# Nanobody variants against a Capnocytophaga plasmid stabilisation system protein

Sequence of the target, a plasmid stabilisation system protein from Capnocytophaga: MIHRQAEIDLEEIVVYYNKIRENLGFEVYEEIYSYIQEIKSRPFSFRKEIEQVRVCFTKRFHFGIYFLIVEELSKIWIIGAINAKEDPNKLLRRLTIINIPQK

Starting nanobody (VHH), numbered sequentially along the chain: QVQLVESGGALVQPGGSLRLSCAASGRTVSDDNMRWYRQAPGKEREWVAYILAVDGGTMYEDSVKGRFTISRDDARNTVYLQMNSLKPEDTAVYYCAAAEPGRSSDPKYWGQGTQVTVSS

The predicted pose of the binder on its target:
Amino acid sequence: MIHRQAEIDLEEIVVYYNKIRENLGFEVYEEIYSYIQEIKSRPFSFRKEIEQVRVCFTKRFHFGIYFLIVEELSKIWIIGAINAKEDPNKLLRRLTIINIPQK
Amino acid sequence: QVQLVESGGALVQPGGSLRLSCAASGRTVSDDNMRWYRQAPGKEREWVAYILAVDGGTMYEDSVKGRFTISRDDARNTVYLQMNSLKPEDTAVYYCAAAEPGRSSDPKYWGQGTQVTVSS
């Protein structure tokens, strides 16, 4: 399950990197998506970054994939894909925008 | 032997709609990252739409977002591009392409193209 704000992150990543080199944005997107599959398979293996929000960092392009575990649905909720070098407050601002599911 | 065959290109008026098809043989469309590219006369080829092999996630070039929709039908082994609100700037040869997951994102397989012309 991917939050609309995380979908926007992925769209911006593809546009940005495709301007650097044709099809490069697709490489970044595909790496992020492969780590999303890792998160889905073992969500508790990734550390909490802030409160209940966990992070997985991609190896090649250095994106932090931020997510919540929705235990009653046995699902994850991807809330952001943020470059590790961006403004450290971007995650905090993201949390003010999203509606986190309640038990 | 892998083949991608595009069809559905036509002459249409501005504001019209078309659906392009890309029929694949020799490979399953759900195994590859499938894309549409276009090339207008005198211009470099550009990507238009992308559908991810896993889970079918989609992405669009900014100028077509909201107007074009990529989809696939695994039963027919076919990828589609639904094009709405067509503009003269959409005139181009449209190509279907396939890229193997986990490799360079440069497409390995290309179709021969189908011509779309948008003019009054």

All structures and binding effects here were computed, and confirming them would take experiments.

## 1. M59Y

The binder's M59, in CDR2, lay against target L10, E11, V14 and Y29. With tyrosine there, predicted binding was much weaker, and the starting sequence remained the working design. The variant could not be placed reliably, but tyrosine's hydroxyl may have been too polar, or reached too far, for this largely hydrophobic patch.

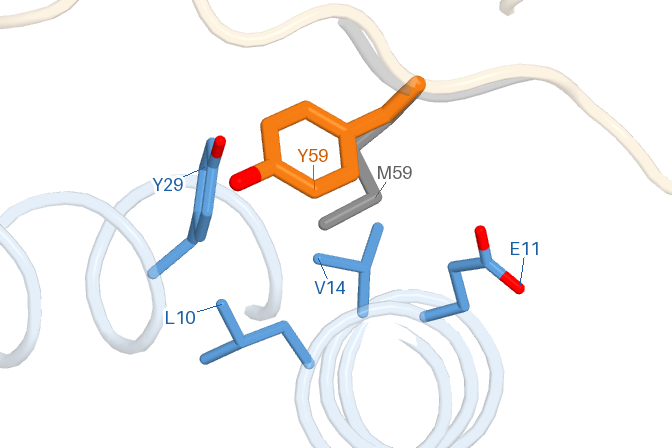
M59Y overlaid on the earlier design's pose, with the old side chain in gray, the new one in orange and target L10, E11, V14 and Y29 in blue. Throughout, dashed lines are the polar contacts of just the one model drawn; the discussion ignores those that don't recur across predictions.

## 2. S105N

In CDR3, S105 touched target N23 and E27 and hydrogen-bonded to the E27 backbone. Asparagine brought a predicted loss and was dropped. No dependable pose emerged, though a longer amide might struggle to reproduce serine's close approach to the backbone.

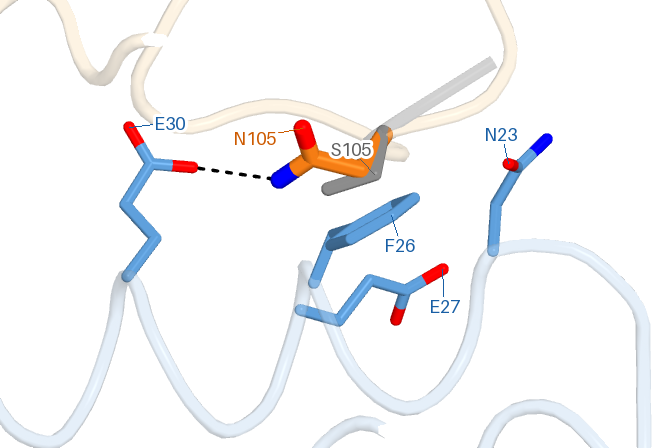
S105N beside target N23, F26, E27 and E30.

## 3. D55L

D55 in CDR2 rested against target Y33. The leucine variant was expected to be a weaker binder and was set aside. Its placement was uncertain, so a preference for a polar or acidic group here was only an inference.

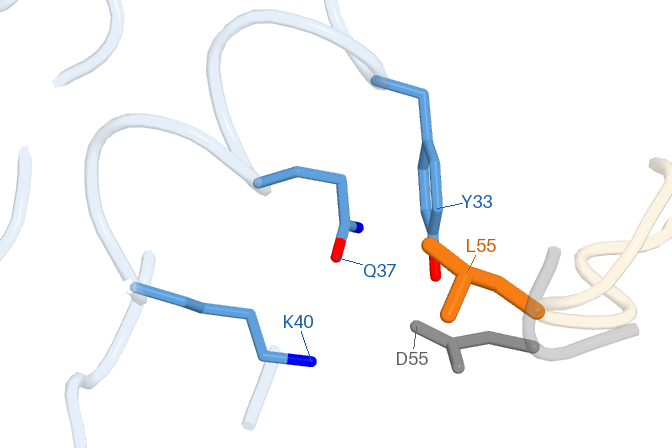
D55L overlaid on the earlier design's pose, near target Y33, Q37 and K40.

## 4. D55E

This step lengthened the same aspartate, next to target Y33, by one methylene. Predicted binding was stronger, and D55E entered the working design. Glutamate kept the contact with Y33 and added a hydrogen bond to it, probably thanks to its longer reach. Elsewhere, binder W47 gained contact with target N18.

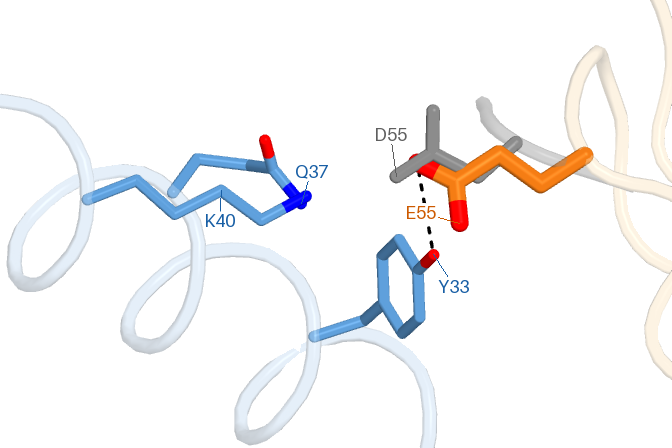
D55E with target Y33, Q37 and K40.

## 5. L52R

L52 in CDR2 sat against target Y29 and Y33. Arginine left predicted binding about the same, so leucine stayed. R52 retained both contacts and formed a salt bridge with target E30. Binder W47 also met target V15, and binder K65 and the Y60 backbone made new contacts with target E11. However, binder Y50 lost its hydrogen bond to E30, which may have offset these additions.

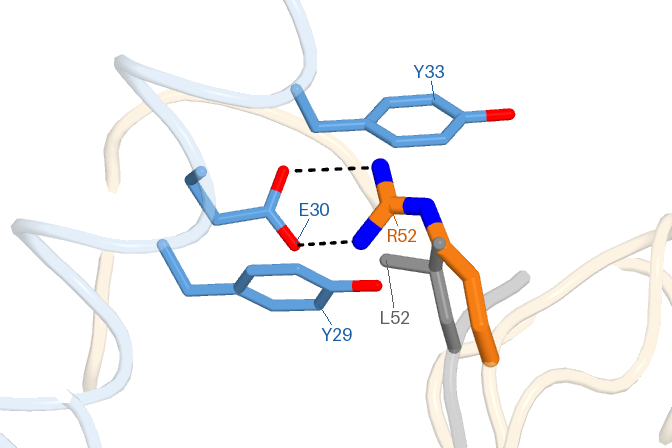
L52R among target Y29, E30 and Y33.

## 6. L52Y

Tyrosine was next put in place of the leucine touching target Y29 and Y33. The result was a predicted loss, and the mutation was not kept. Y52 reached both tyrosines as well as target E30, so lost contacts did not explain it. A rigid ring may have fitted less comfortably than a flexible chain.

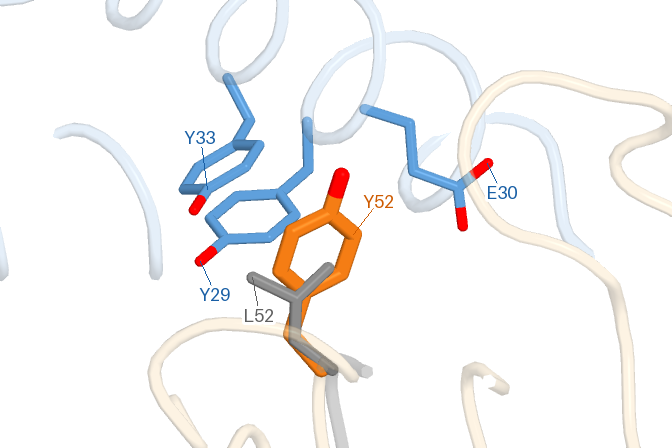
L52Y alongside target Y29, E30 and Y33.

## 7. L52F

Phenylalanine offered a ring without the hydroxyl at the same site, where leucine met target Y29 and Y33. Predicted binding was weaker, and L52 remained. F52 touched target Y29 and E30 but no longer Y33. Together with the previous step, this suggested that the difficulty lay in the ring itself.

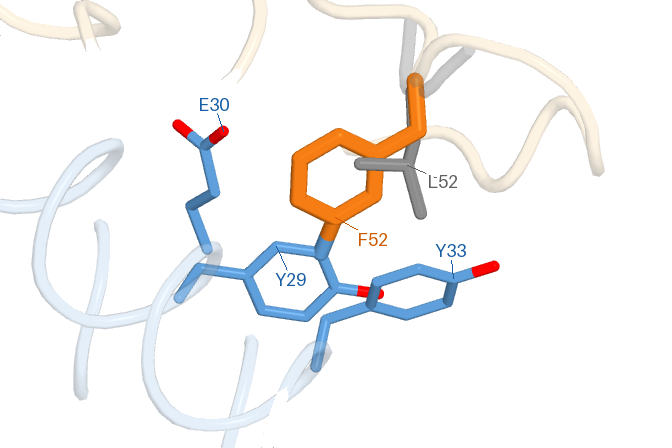
L52F near target Y29, E30 and Y33.

## 8. N33R

The binder's N33, in CDR1, hydrogen-bonded to target E30. Arginine gave a predicted gain and was carried forward. R33 lay along E30 and formed a salt bridge with it, a charge pairing that likely accounted for the improvement. In CDR3, the S105 backbone gained a hydrogen bond to target E27, and R103 came against target R60 despite their like charges.

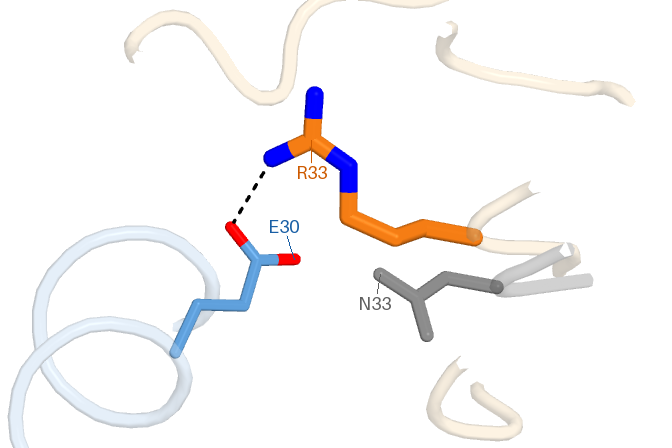
N33R and target E30.

## 9. D106K

D106 in CDR3 hydrogen-bonded to target N23 while sitting near the similarly charged target E27. With lysine, the nanobody was expected to be a weaker binder, so aspartate was retained. K106 only grazed N23, although binder R35 picked up a hydrogen bond to that residue. Aspartate's own bond apparently mattered more than relief from charge repulsion.

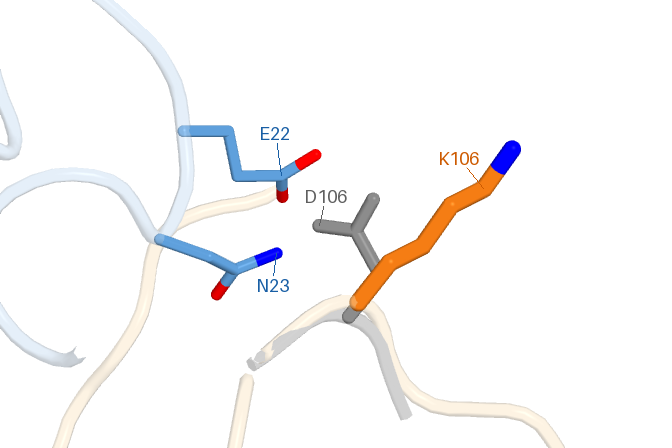
D106K next to target E22 and N23.

## 10. E55L

In the working design, E55 leaned on target Y33, hydrogen-bonded to it and formed a salt bridge with target K40. Leucine caused a large predicted loss and was discarded. It still touched Y33 but could make neither polar interaction, which suggested that the carboxylate supplied much of this position's value.

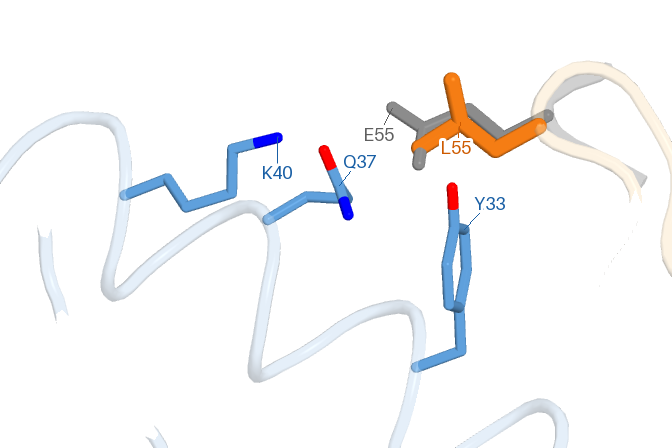
E55L beside target Y33, Q37 and K40.

## 11. M59F

This mutation replaced the CDR2 methionine covering target L10, E11, V14 and Y29. The variant was expected to be a stronger binder and became the working design. F59 touched the same residues, perhaps filling the hydrophobic patch more fully. The contrast with M59Y pointed to the hydroxyl as the earlier problem, although that step used a different background.

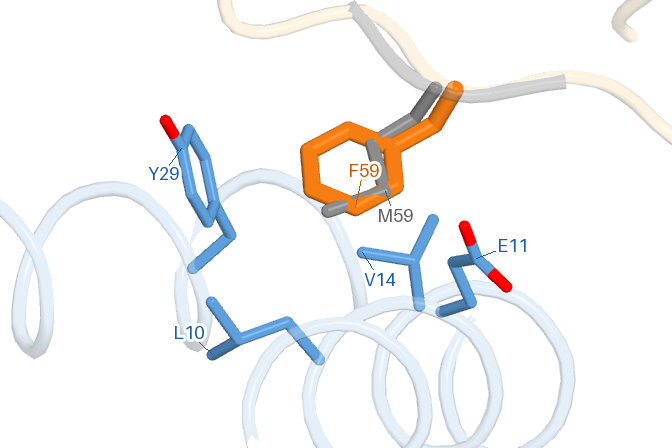
M59F against target L10, E11, V14 and Y29.

## 12. G57F

G57 in CDR2 made only glancing contact with target Y29. Predicted binding was essentially unchanged with phenylalanine, and glycine was kept. F57 reached target I2, E7, L10 and Y29, and its backbone hydrogen-bonded to Y29. These contacts did not explain the flat result, though giving up glycine's backbone freedom may have carried a cost.

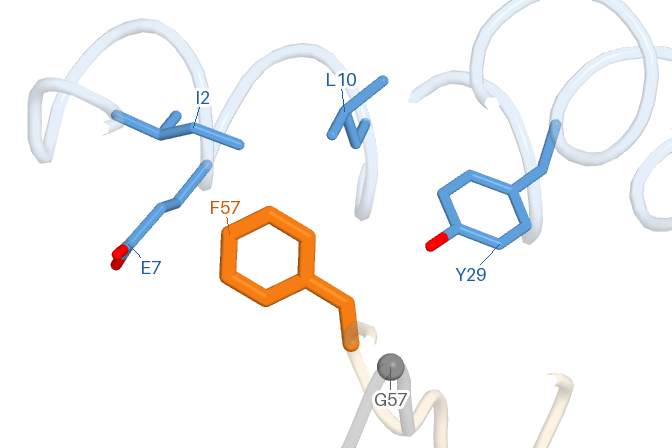
G57F with target I2, E7, L10 and Y29.

## 13. D106Y

Tyrosine replaced the CDR3 aspartate that bonded to target N23 and lay near target E27. Predicted binding was far weaker, leaving the working design as it was. Y106 merely brushed target E22 and N23, while binder R35 again gained a hydrogen bond to N23. Ring bulk may have compounded the loss of aspartate's bond.

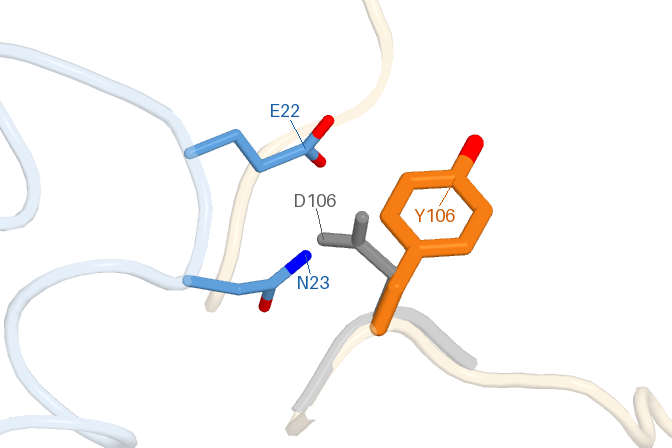
D106Y near target E22 and N23.

## 14. V54W

V54 in CDR2 was only just in contact with target Y33. Tryptophan produced a large predicted loss and was not adopted. W54 settled against Y33, and binder D62 gained a salt bridge with target K19, so the contacts offered no explanation. Strain from fitting a large ring into the loop was one possibility.

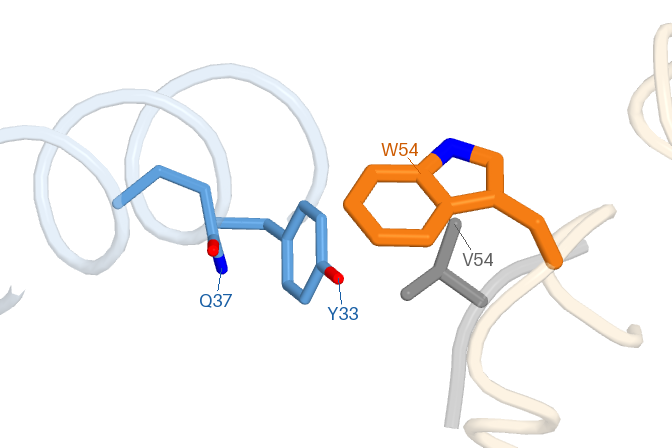
V54W alongside target Y33 and Q37.

## 15. R33Y

The binder's R33 lay against target E30 and formed a salt bridge with it. The tyrosine variant was expected to be a much weaker binder, so arginine stayed. The ring still touched E30, but the salt bridge was gone. Like-charge approaches of binder R103 to target R60 and binder D106 to target E27 also disappeared, apparently without making up for the missing charge pair.

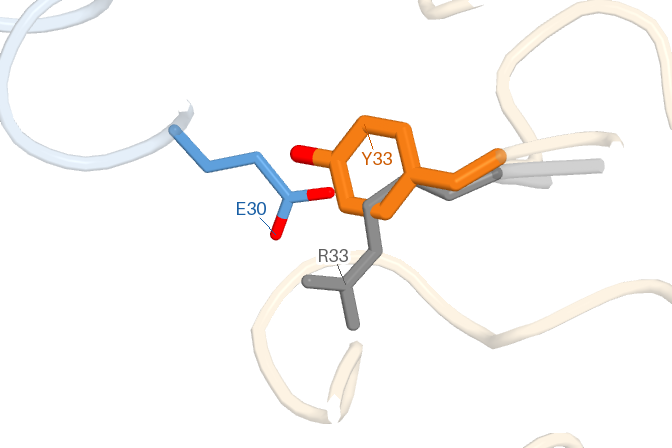
The binder's R33Y mutation beside target E30.

## 16. S105Y

By this step, binder S105 nestled against target F26 and E27, with a backbone hydrogen bond to E27 and a side-chain one to target E30. A large predicted loss followed the change to tyrosine, which was rejected. There was no trustworthy pose to inspect. As with asparagine, the likely problem was too little room beside the target helix.

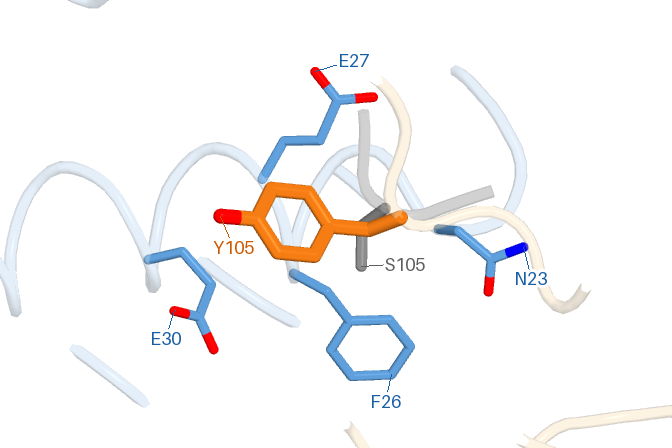
S105Y with target N23, F26, E27 and E30.

## 17. R103W

R103 in CDR3 touched target R60, putting two positive charges close together. Tryptophan made predicted binding much weaker, and arginine was retained. The complex could not be modelled with confidence, leaving the cause unclear. Arginine may have provided useful packing or supported the loop's shape despite the apparent repulsion.

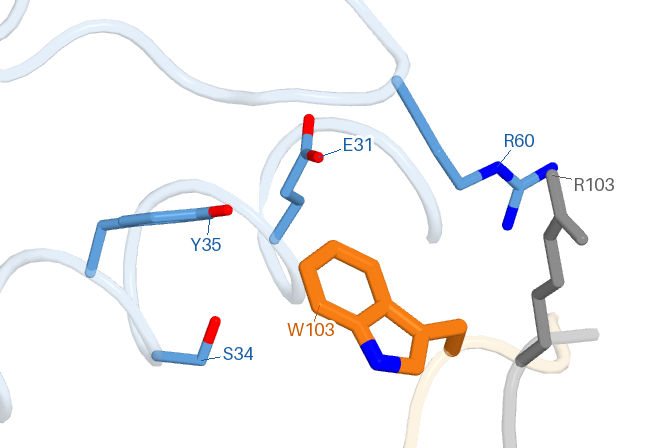
R103W near target E31, S34, Y35 and R60.

## 18. R35V

In the working design, R35 of CDR1 only skimmed target N23, F26 and E30. Valine led to a large predicted loss and was not carried forward. V35 made no consistent target contact. Binder R33 also lost its packing against E30, binder S105 lost its hydrogen bond to E30, and R103's charge no longer lay close to target R60. R35 may therefore have helped position its neighbours.

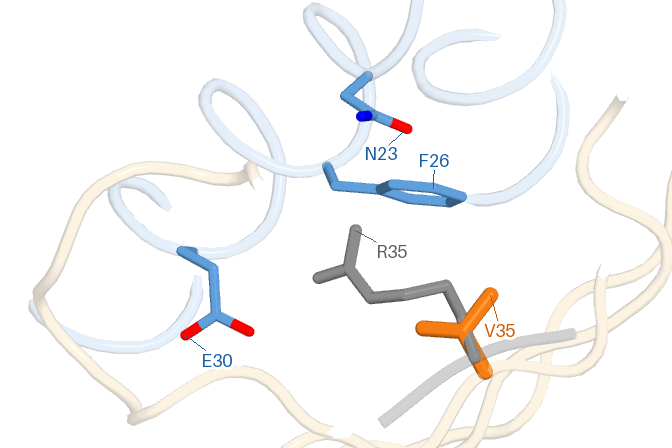
R35V with target N23, F26 and E30.

## 19. D106S

Serine put a small, neutral side chain in place of the aspartate that bonded to target N23 near target E27. Predicted binding was weaker, so D106 stayed. S106 scarcely reached N23, and although binder R35 gained a hydrogen bond there, the S105 backbone lost its bond to E27. Every replacement at 106 gave up the direct bond to N23, making that the likeliest shared cause.

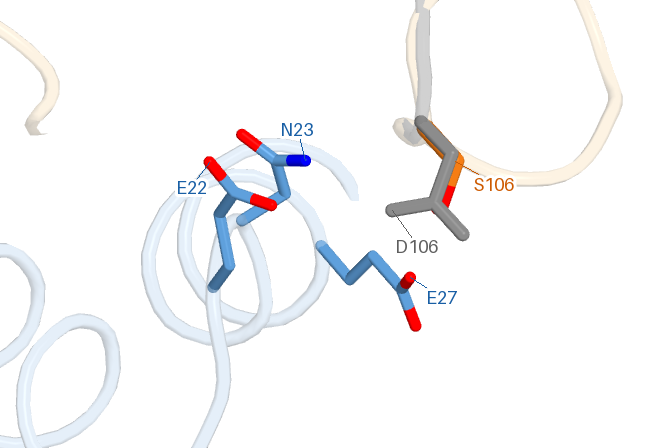
D106S beside target E22, N23 and E27.

## The best-ranked design

The best design carried N33R+D55E+M59F, and its predicted binding was much stronger than that of the starting nanobody.

Its sequence: QVQLVESGGALVQPGGSLRLSCAASGRTVSDDRMRWYRQAPGKEREWVAYILAVEGGTFYEDSVKGRFTISRDDARNTVYLQMNSLKPEDTAVYYCAAAEPGRSSDPKYWGQGTQVTVSS

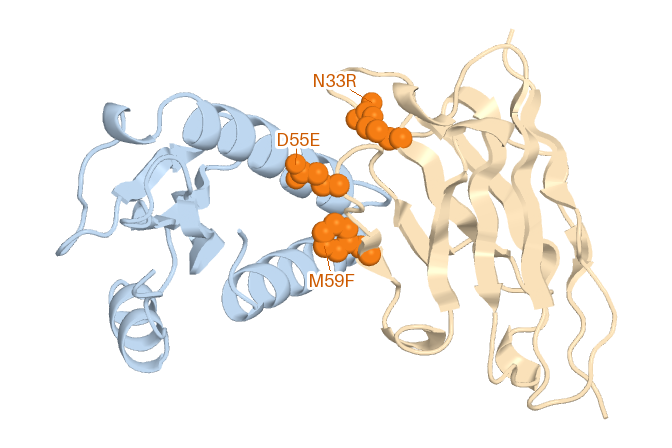
The whole final complex, with the target in pale blue, the binder in pale orange and the side chains of N33R+D55E+M59F as orange spheres.

## What the predictions favored for this target

The final interface was modelled with confidence and lay mainly on the target's helices, where the predictions favored hydrophobic cover. Binder F59 covered target L10, E11, V14 and Y29, while framework W47 met target V14, V15, N18 and F26. Binder Y50 lay over target F26 and Y29, and binder L52 spanned target Y29 and Y33.

Around that surface, they favored matched charges and hydrogen bonds. Target E30 paired with binder R33 and accepted hydrogen bonds from binder Y50 and S105. Target N23, in a loop, bonded to binder Y37 and D106, while framework R45 and K65 formed salt bridges with target E22 and E11, respectively. The framework residues and Y50 were never varied, so their importance rested on the modelled contacts alone. Glutamate was the preferred residue tried at binder position 55, although its earlier contacts with target Y33 and K40 were not among those of the final model.

On the binder, the predictions argued against aromatic rings at 52, tryptophan at 54, leucine at 55, tyrosine at 33 or 59, and larger replacements for serine at 105. They also favored keeping R35, R103 and D106, even though marginal contacts or nearby like charges made these look replaceable. Extra contacts alone, as with L52R and G57F, did not ensure a predicted gain.